Side-chain edits in a nanobody designed against a PqqD family protein

The target is a PqqD family protein from Actinomycetaceae.

Target sequence: MFSRKKNTGGVEGLKLSPSVSVIEGEQGTVLFDARRGEYYQVNELGLLIVRALAEGEDFASIVNRIVAAYEVTPQTATEDVTNFLLQVKDLGVVE

Starting nanobody, numbered sequentially rather than by an antibody scheme: DVQLQASGGGSVQAGGSLRLSCVASQNISSFNEFGWYRQVPGSQRERVALISSMLINYAGSVEGRFTISRDNAKNSIYLQMNNLKPEDSAVYYCRATGDGGYWGQGTQVTVSS

Co-folded model of the target and the binder:
Amino acid sequence: MFSRKKNTGGVEGLKLSPSVSVIEGEQGTVLFDARRGEYYQVNELGLLIVRALAEGEDFASIVNRIVAAYEVTPQTATEDVTNFLLQVKDLGVVE
Amino acid sequence: DVQLQASGGGSVQAGGSLRLSCVASQNISSFNEFGWYRQVPGSQRERVALISSMLINYAGSVEGRFTISRDNAKNSIYLQMNNLKPEDSAVYYCRATGDGGYWGQGTQVTVSS
Repeated sequence: MFSRKKNTGGVEGLKLSPSVSVIEGEQGTVLFDARRGEYYQVNELGLLIVRALAEGEDFASIVNRIVAAYEVTPQTATEDVTNFLLQVKDLGVVE
Repeated sequence: DVQLQASGGGSVQAGGSLRLSCVASQNISSFNEFGWYRQVPGSQRERVALISSMLINYAGSVEGRFTISRDNAKNSIYLQMNNLKPEDSAVYYCRATGDGGYWGQGTQVTVSS
């Protein structure tokens, strides 16, 4: 997959910020943004998306994984992934 | 249009607790994100806490002391504020985000000493 800087899709090509790490602890898993000093609690679906981004998966692959795992329509999965990615982009977790 | 009504503010001593409530006029499952924000006169509103179906976030200054939650049956979002400090004094606003952003009226929190 080539890097894309001119994609008009808004959420395609987003990657986990290098300042963000996944921290597993006794009280569950959180994301930590070292640049901002912010912590984020995510549910299982949010964590799946974040880990998939960290592994270099693209938007379509993430959507397909969710469709298979949760037996939802591709449109529902696309909306959920898009909304989540827009939220974490606004927070600076992805870029 | 969506209406949000925030309540539960008041005056407390430092170390005390308050619980803010925000009641929506519509089913809250139709929104992507809810949040609590606060504002001191002369400053911008600042994010205190966010909750969505997949994510919860707290500002660093309130981490471990505040808890955001939702109750779909009551169309309500809550902010439990424990171990309150004078610097938590502000007008608190709830917000819901969907196809646009909607704000509640503020509720004053005043923490003394």

All structures and binding effects described here are computed predictions, and none has been measured.

1. Should Leu50Trp be made in the binder's CDR2, recognition of the target is predicted to improve. Leucine rests against target Leu91, whereas the broader indole also reaches target Tyr40 and Gln87. This added coverage probably outweighs losses elsewhere, including the salt bridge from binder framework Arg47 to target Glu38. The variant becomes the baseline, the best design so far, on which further edits are made.

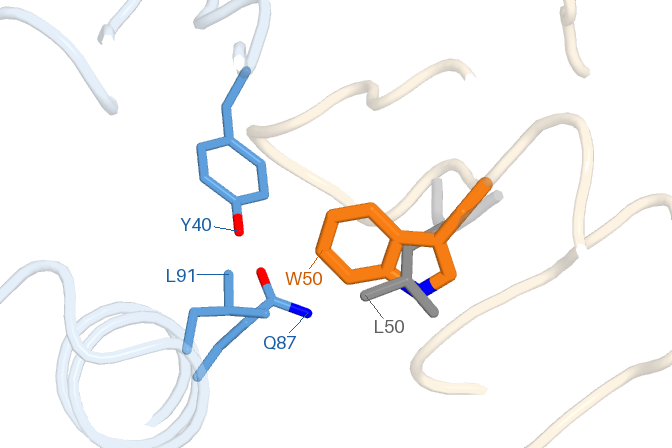
Leu50Trp beside target Tyr40, Gln87 and Leu91, with the old side chain gray, the new one orange and target residues blue. Dashes in these pictures mark polar contacts in a single prediction; the text follows the consensus of the predictions, so the two can differ.

2. With Asn57Gly in CDR2, the binder is expected to bind far less readily. Asparagine hydrogen-bonds to target Glu38 and the Tyr39 backbone and lies against Tyr40. Glycine only grazes these tyrosines and the binder shifts, suggesting that the polar side chain holds it in register along the target strand.

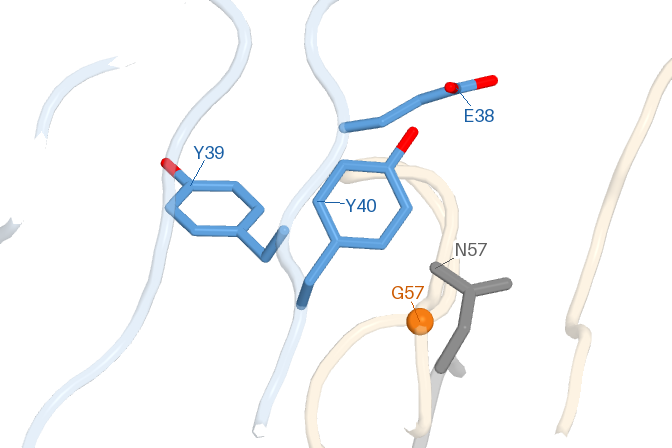
Asn57Gly with target Glu38, Tyr39 and Tyr40.

3. If the CDR2 edits Ser52Leu, Ser53Gly and Asn57Glu are tested together, they are predicted to come out far behind the baseline. The original residues hydrogen-bond to target Gln87, Asn43, Glu38 and Tyr39, but the variant cannot be placed reliably. Repulsion between the new glutamate and target Glu38 is plausible, although no single edit can be blamed.

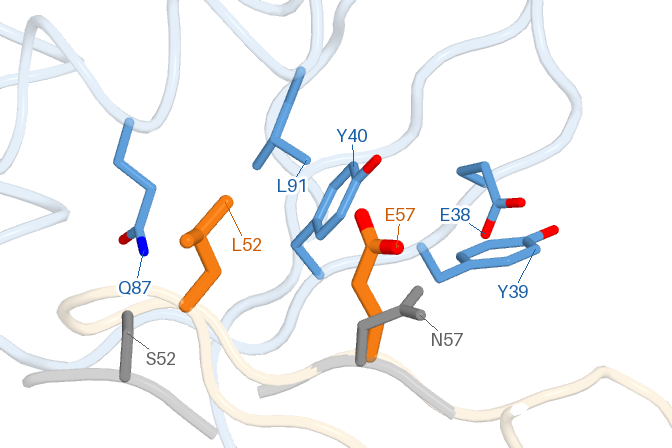
Asn57Glu and Ser52Leu laid onto the earlier design's pose, with target Glu38, Tyr39, Tyr40, Gln87 and Leu91.

4. In the Tyr58Leu variant, the modelled association with the target is much weaker than in the baseline. Both side chains at this CDR2 position merely brush target Gln41, so the contacts do not explain the loss.

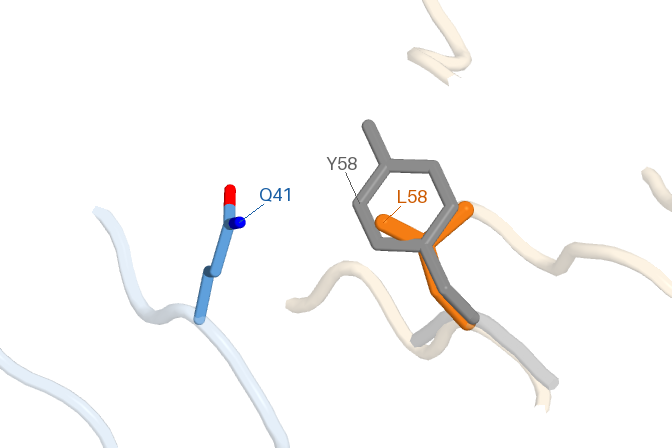
Tyr58Leu with target Gln41.

5. Should Met54Gln be made in CDR2, predicted recognition deteriorates sharply. Methionine pairs its backbone with that of target Asn43 and nestles among Leu45, Gly46, Ile49, Asp80 and Phe84 on the target helices. The variant has no dependable binding geometry. A polar amide may suit this largely nonpolar pocket less well, at least in this baseline.

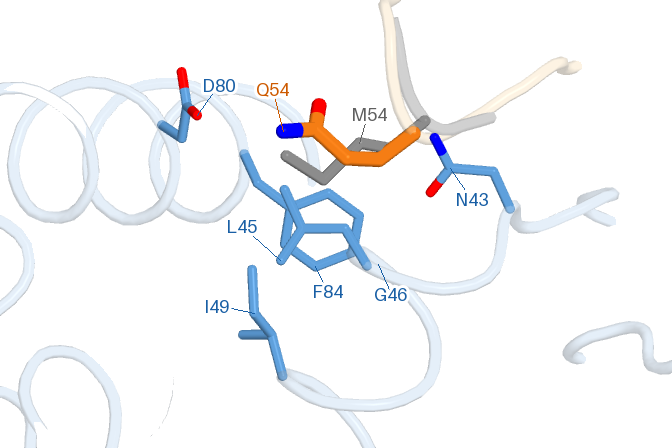
Met54Gln with target Asn43, Leu45, Gly46, Ile49, Asp80 and Phe84.

6. Carrying Ile56His in CDR2, the binder is predicted to engage the target far less readily. Isoleucine leans on target Gln41, and their backbones are hydrogen-bonded. With histidine, the binder's placement is uncertain. The β-branched isoleucine may favor the extended backbone needed to pair with a target strand.

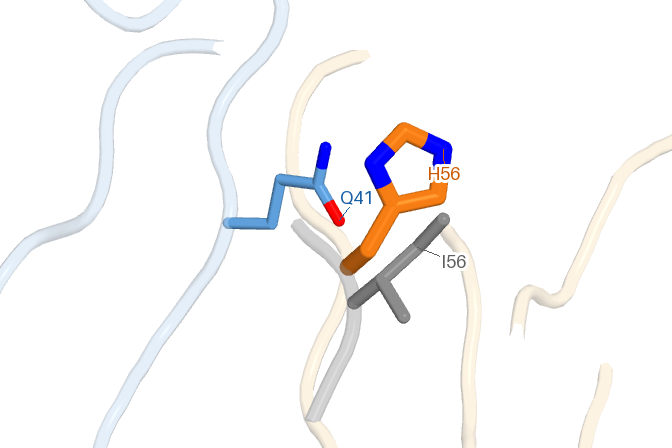
Ile56His with target Gln41.

7. If Ser52Thr, Ser53Asp and Leu55Glu are combined in CDR2, the variant is expected to fall far behind the baseline. The serines hydrogen-bond to target Gln87 and Asn43, while the leucine sits against target Val42, Phe84 and Gln87. No trustworthy complex emerges for the variant. A carboxylate on this hydrophobic patch could be costly, as could one near target Asp80, but the effects are not separated.

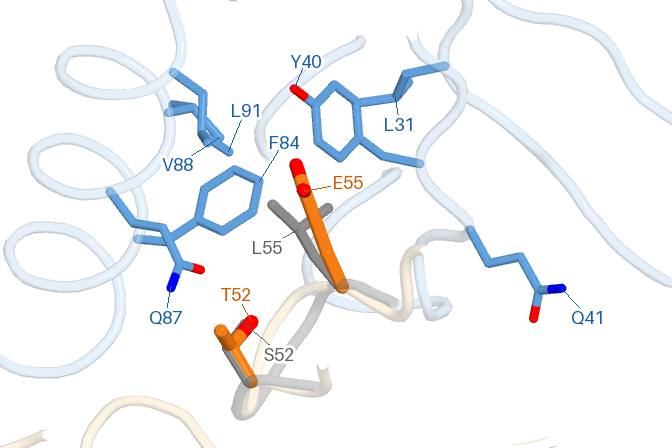
Leu55Glu and Ser52Thr laid onto the earlier design's pose, with target residues including Tyr40, Phe84, Gln87 and Leu91.

8. In the Ser52Gln variant, computed binding is much weaker than in the baseline. The small CDR2 serine hydrogen-bonds to target Gln87, whereas glutamine leaves the binder without a well-defined position. Since glutamine can also form hydrogen bonds, its extra length is the likelier problem.

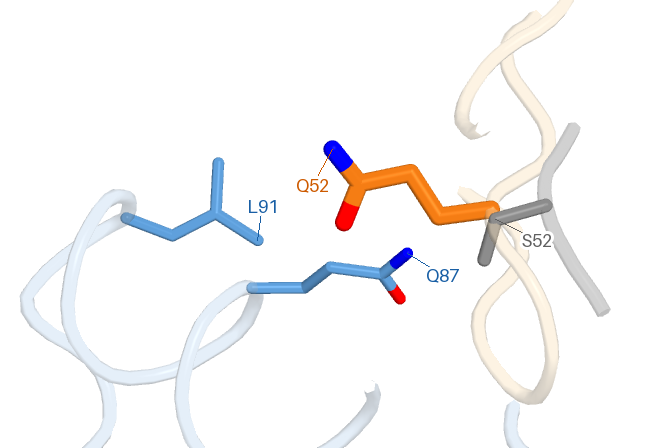
Ser52Gln with target Gln87 and Leu91.

9. Should Met54Ala be made, recognition is expected to deteriorate greatly. The backbone hydrogen bond to target Asn43 survives, but alanine reaches only Phe84 in the target pocket that methionine fills. Backbone pairing alone appears insufficient without a side chain long enough to occupy that space.

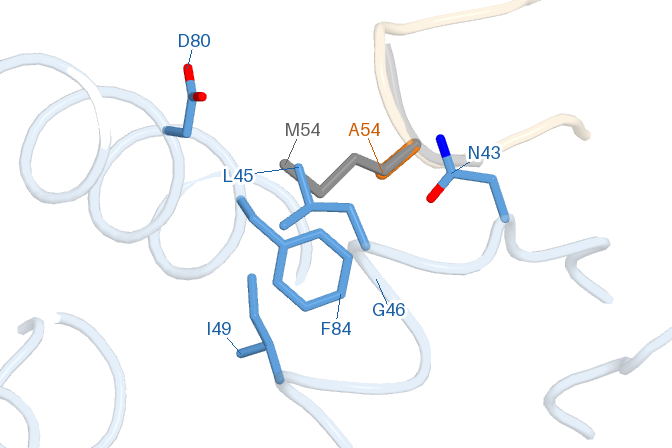
Met54Ala with target Asn43, Leu45, Gly46, Ile49, Asp80 and Phe84.

10. With Asn32Ile in CDR1, the binder is predicted to bind more readily. The asparagine hydrogen-bonds to target Asn83 in the starting design, but has no persistent target contact in the current baseline. Isoleucine has none either, leaving the gain unexplained. Asn32Ile joins Leu50Trp in the baseline.

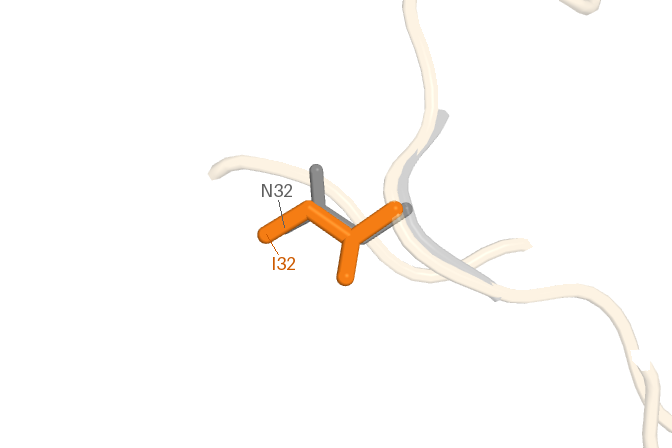
Asn32Ile, with no target residue close enough to be drawn.

11. If Ser52Gly is tested, it is predicted to come out behind the baseline. Removing the hydroxyl removes this position's hydrogen bond to target Gln87. Binder Ser53 now bonds to Gln87 instead of target Asn43, and binder Leu55 exchanges its contact with Gln87 for target Tyr40. The rearrangement apparently does not repay the loss in this setting.

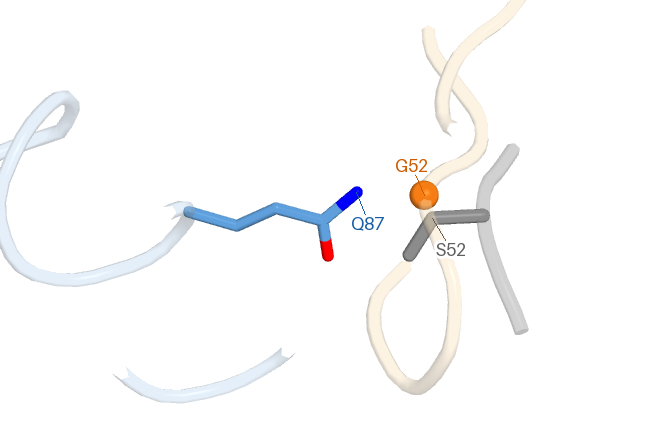
Ser52Gly with target Gln87.

12. In the Ser53Lys variant, modelled binding is stronger than in the baseline. This CDR2 position keeps its backbone hydrogen bond to target Asn43, while the long, positively charged side chain lies against target Asp80 and forms a salt bridge with it. That charge pairing probably explains the gain, and the edit is carried forward.

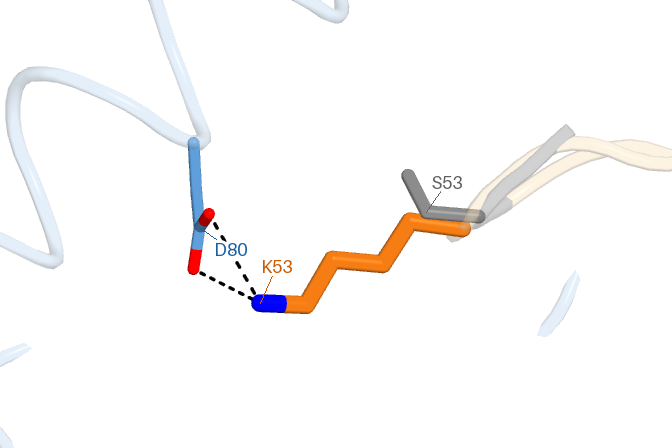
Ser53Lys with target Asp80.

13. Should Trp50Leu and Ser52Gly in CDR2 be made along with Gly101Val in CDR3, predicted recognition improves. The restored leucine gives up the indole's broad contact and only skims target Leu91, glycine loses the hydrogen bond to target Gln87, and binder position 101 has no lasting target contact before or after. CDR1, however, engages: the binder's Ser30 backbone bonds to target Asn83, and binder Ile32 settles against target Asn83 and Leu86. This may explain why a combination containing two previously less favorable residues succeeds, though no edit can be credited alone. All three enter the baseline.

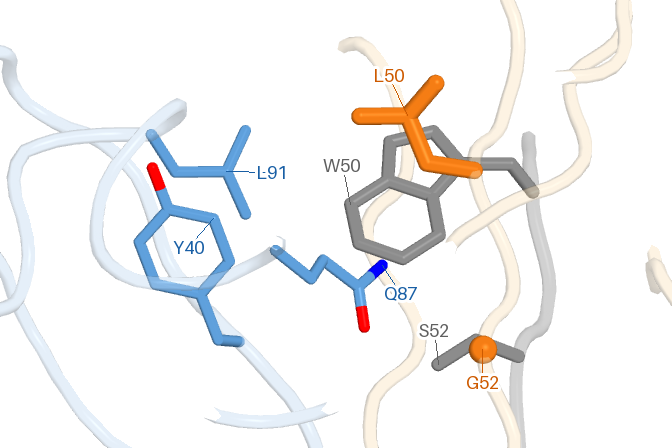
Trp50Leu and Ser52Gly with target Tyr40, Gln87 and Leu91.

14. With Met54Gln made on this new baseline, the binder is expected to bind about as before. Glutamine retains the backbone bond to target Asn43 and contact with Leu45, Gly46 and Phe84, but not Ile49 or Asp80. The contrast with variant 5 suggests that the revised interface can better support a polar side chain of similar length. The baseline keeps methionine.

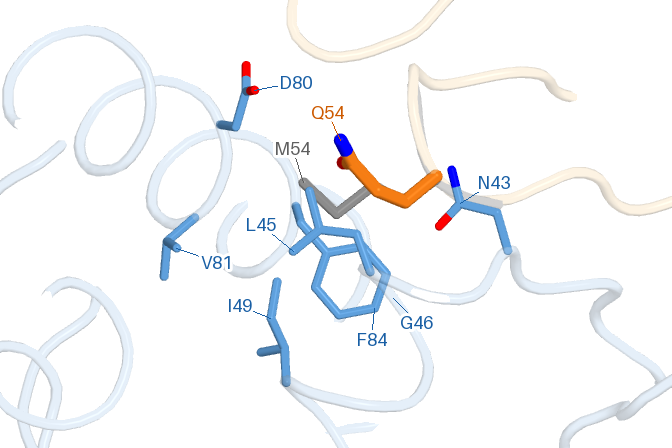
Met54Gln with target Asn43, Leu45, Gly46, Ile49, Asp80, Val81 and Phe84.

15. If Asn57Phe is tested, it is expected to trail the baseline. The ring lies against target Glu38 and Tyr40 but cannot reproduce asparagine's hydrogen bonds to Glu38 and the Tyr39 backbone. Together with variant 2, this suggests that the site rewards specific polar contacts that bulk does not replace.

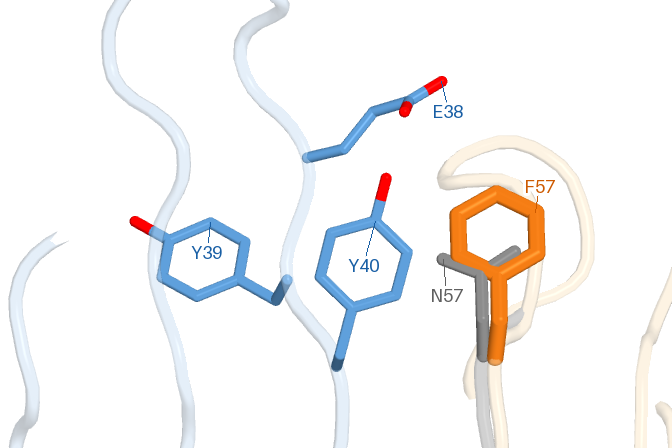
Asn57Phe with target Glu38, Tyr39 and Tyr40.

16. In the Leu55His variant, the predicted hold on the target is much weaker than in the baseline. Leucine spans target Tyr40, Val42, Phe84, Gln87 and Leu91, of which histidine retains only Gln87, and CDR1 loses contacts as well. The flat, polar imidazole seems poorly matched to this hydrophobic patch between strand and helix.

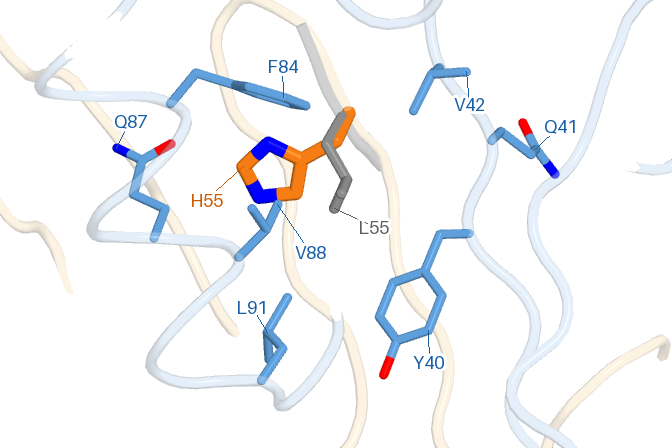
Leu55His with target residues including Tyr40, Val42, Phe84, Gln87 and Leu91.

17. Should Tyr58Leu be made on the current baseline, recognition is predicted to continue essentially unaltered. Tyrosine has only glancing contact with target Glu38 and Gln41, and leucine has no stable contact. This fits a peripheral position, although variant 4 shows that tolerance depends on the rest of the binder. Tyrosine is retained.

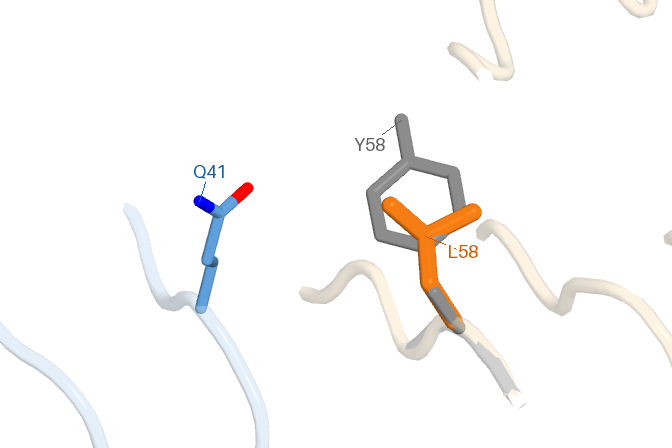
Tyr58Leu with target Gln41.

18. With Leu50Met, the binder is predicted to bind far less readily. Leucine just reaches target Leu91, whereas methionine presses on target Gln87. Binder Ile32 loses contact with target Leu86 and Gln87, and binder Ser30 loses its bond to target Asn83. Since the larger tryptophan helps in variant 1, disturbed CDR1 contacts are a likelier cause than size alone. The baseline is unchanged.

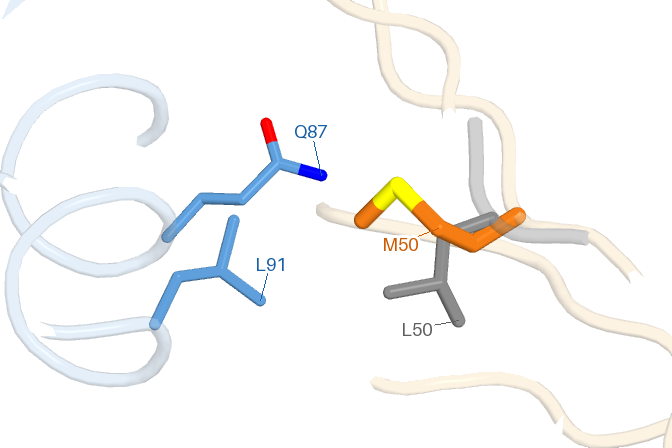
Leu50Met with target Gln87 and Leu91.

The best design overall is variant 13, which differs from the start by Asn32Ile, Ser52Gly, Ser53Lys and Gly101Val. It is predicted to bind far better than the starting nanobody, and its interface is modelled with confidence.

Final sequence: DVQLQASGGGSVQAGGSLRLSCVASQNISSFIEFGWYRQVPGSQRERVALIGKMLINYAGSVEGRFTISRDNAKNSIYLQMNNLKPEDSAVYYCRATGDGVYWGQGTQVTVSS

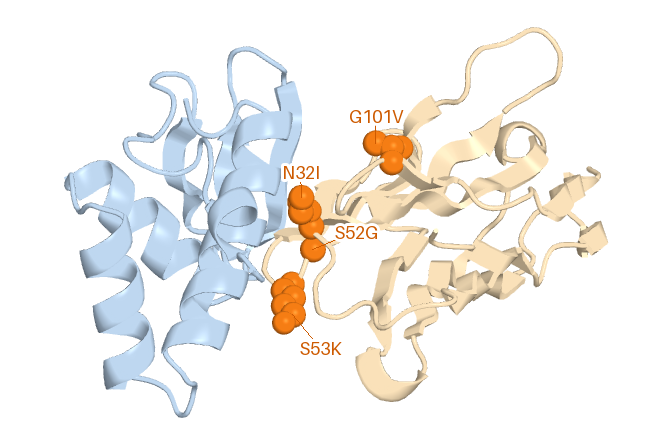
The whole final complex, with the target pale blue, the binder pale orange and side chains that differ from the start as orange spheres.

The predictions favor a binder whose CDR2 carries the interface, with the backbone at positions 53, 54 and 56 hydrogen-bonded to target Asn43 and Gln41. The preferred side chains are lysine at 53 opposite target Asp80, a long pocket-filling residue such as methionine at 54, leucine at 55 on the hydrophobic patch, isoleucine at 56, and asparagine at 57 bonding to target Glu38 and Tyr39. Around this core, binder Ser30, Ile32 and Glu33 meet the target helix at Asn83, Leu86 and Gln87, and binder Arg47 pairs with target Glu38.

The predictions disfavor shortening binder residue 54, placing polar side chains at 55, introducing histidine at 56, removing the hydrogen bonds at 57, enlarging 52, or using methionine at 50. Leu50 and Gly52 are favored only in the combination that includes Val101, and Gln54 and Leu58 are tolerated only in the final background, so these choices should be judged together with the rest of the binder.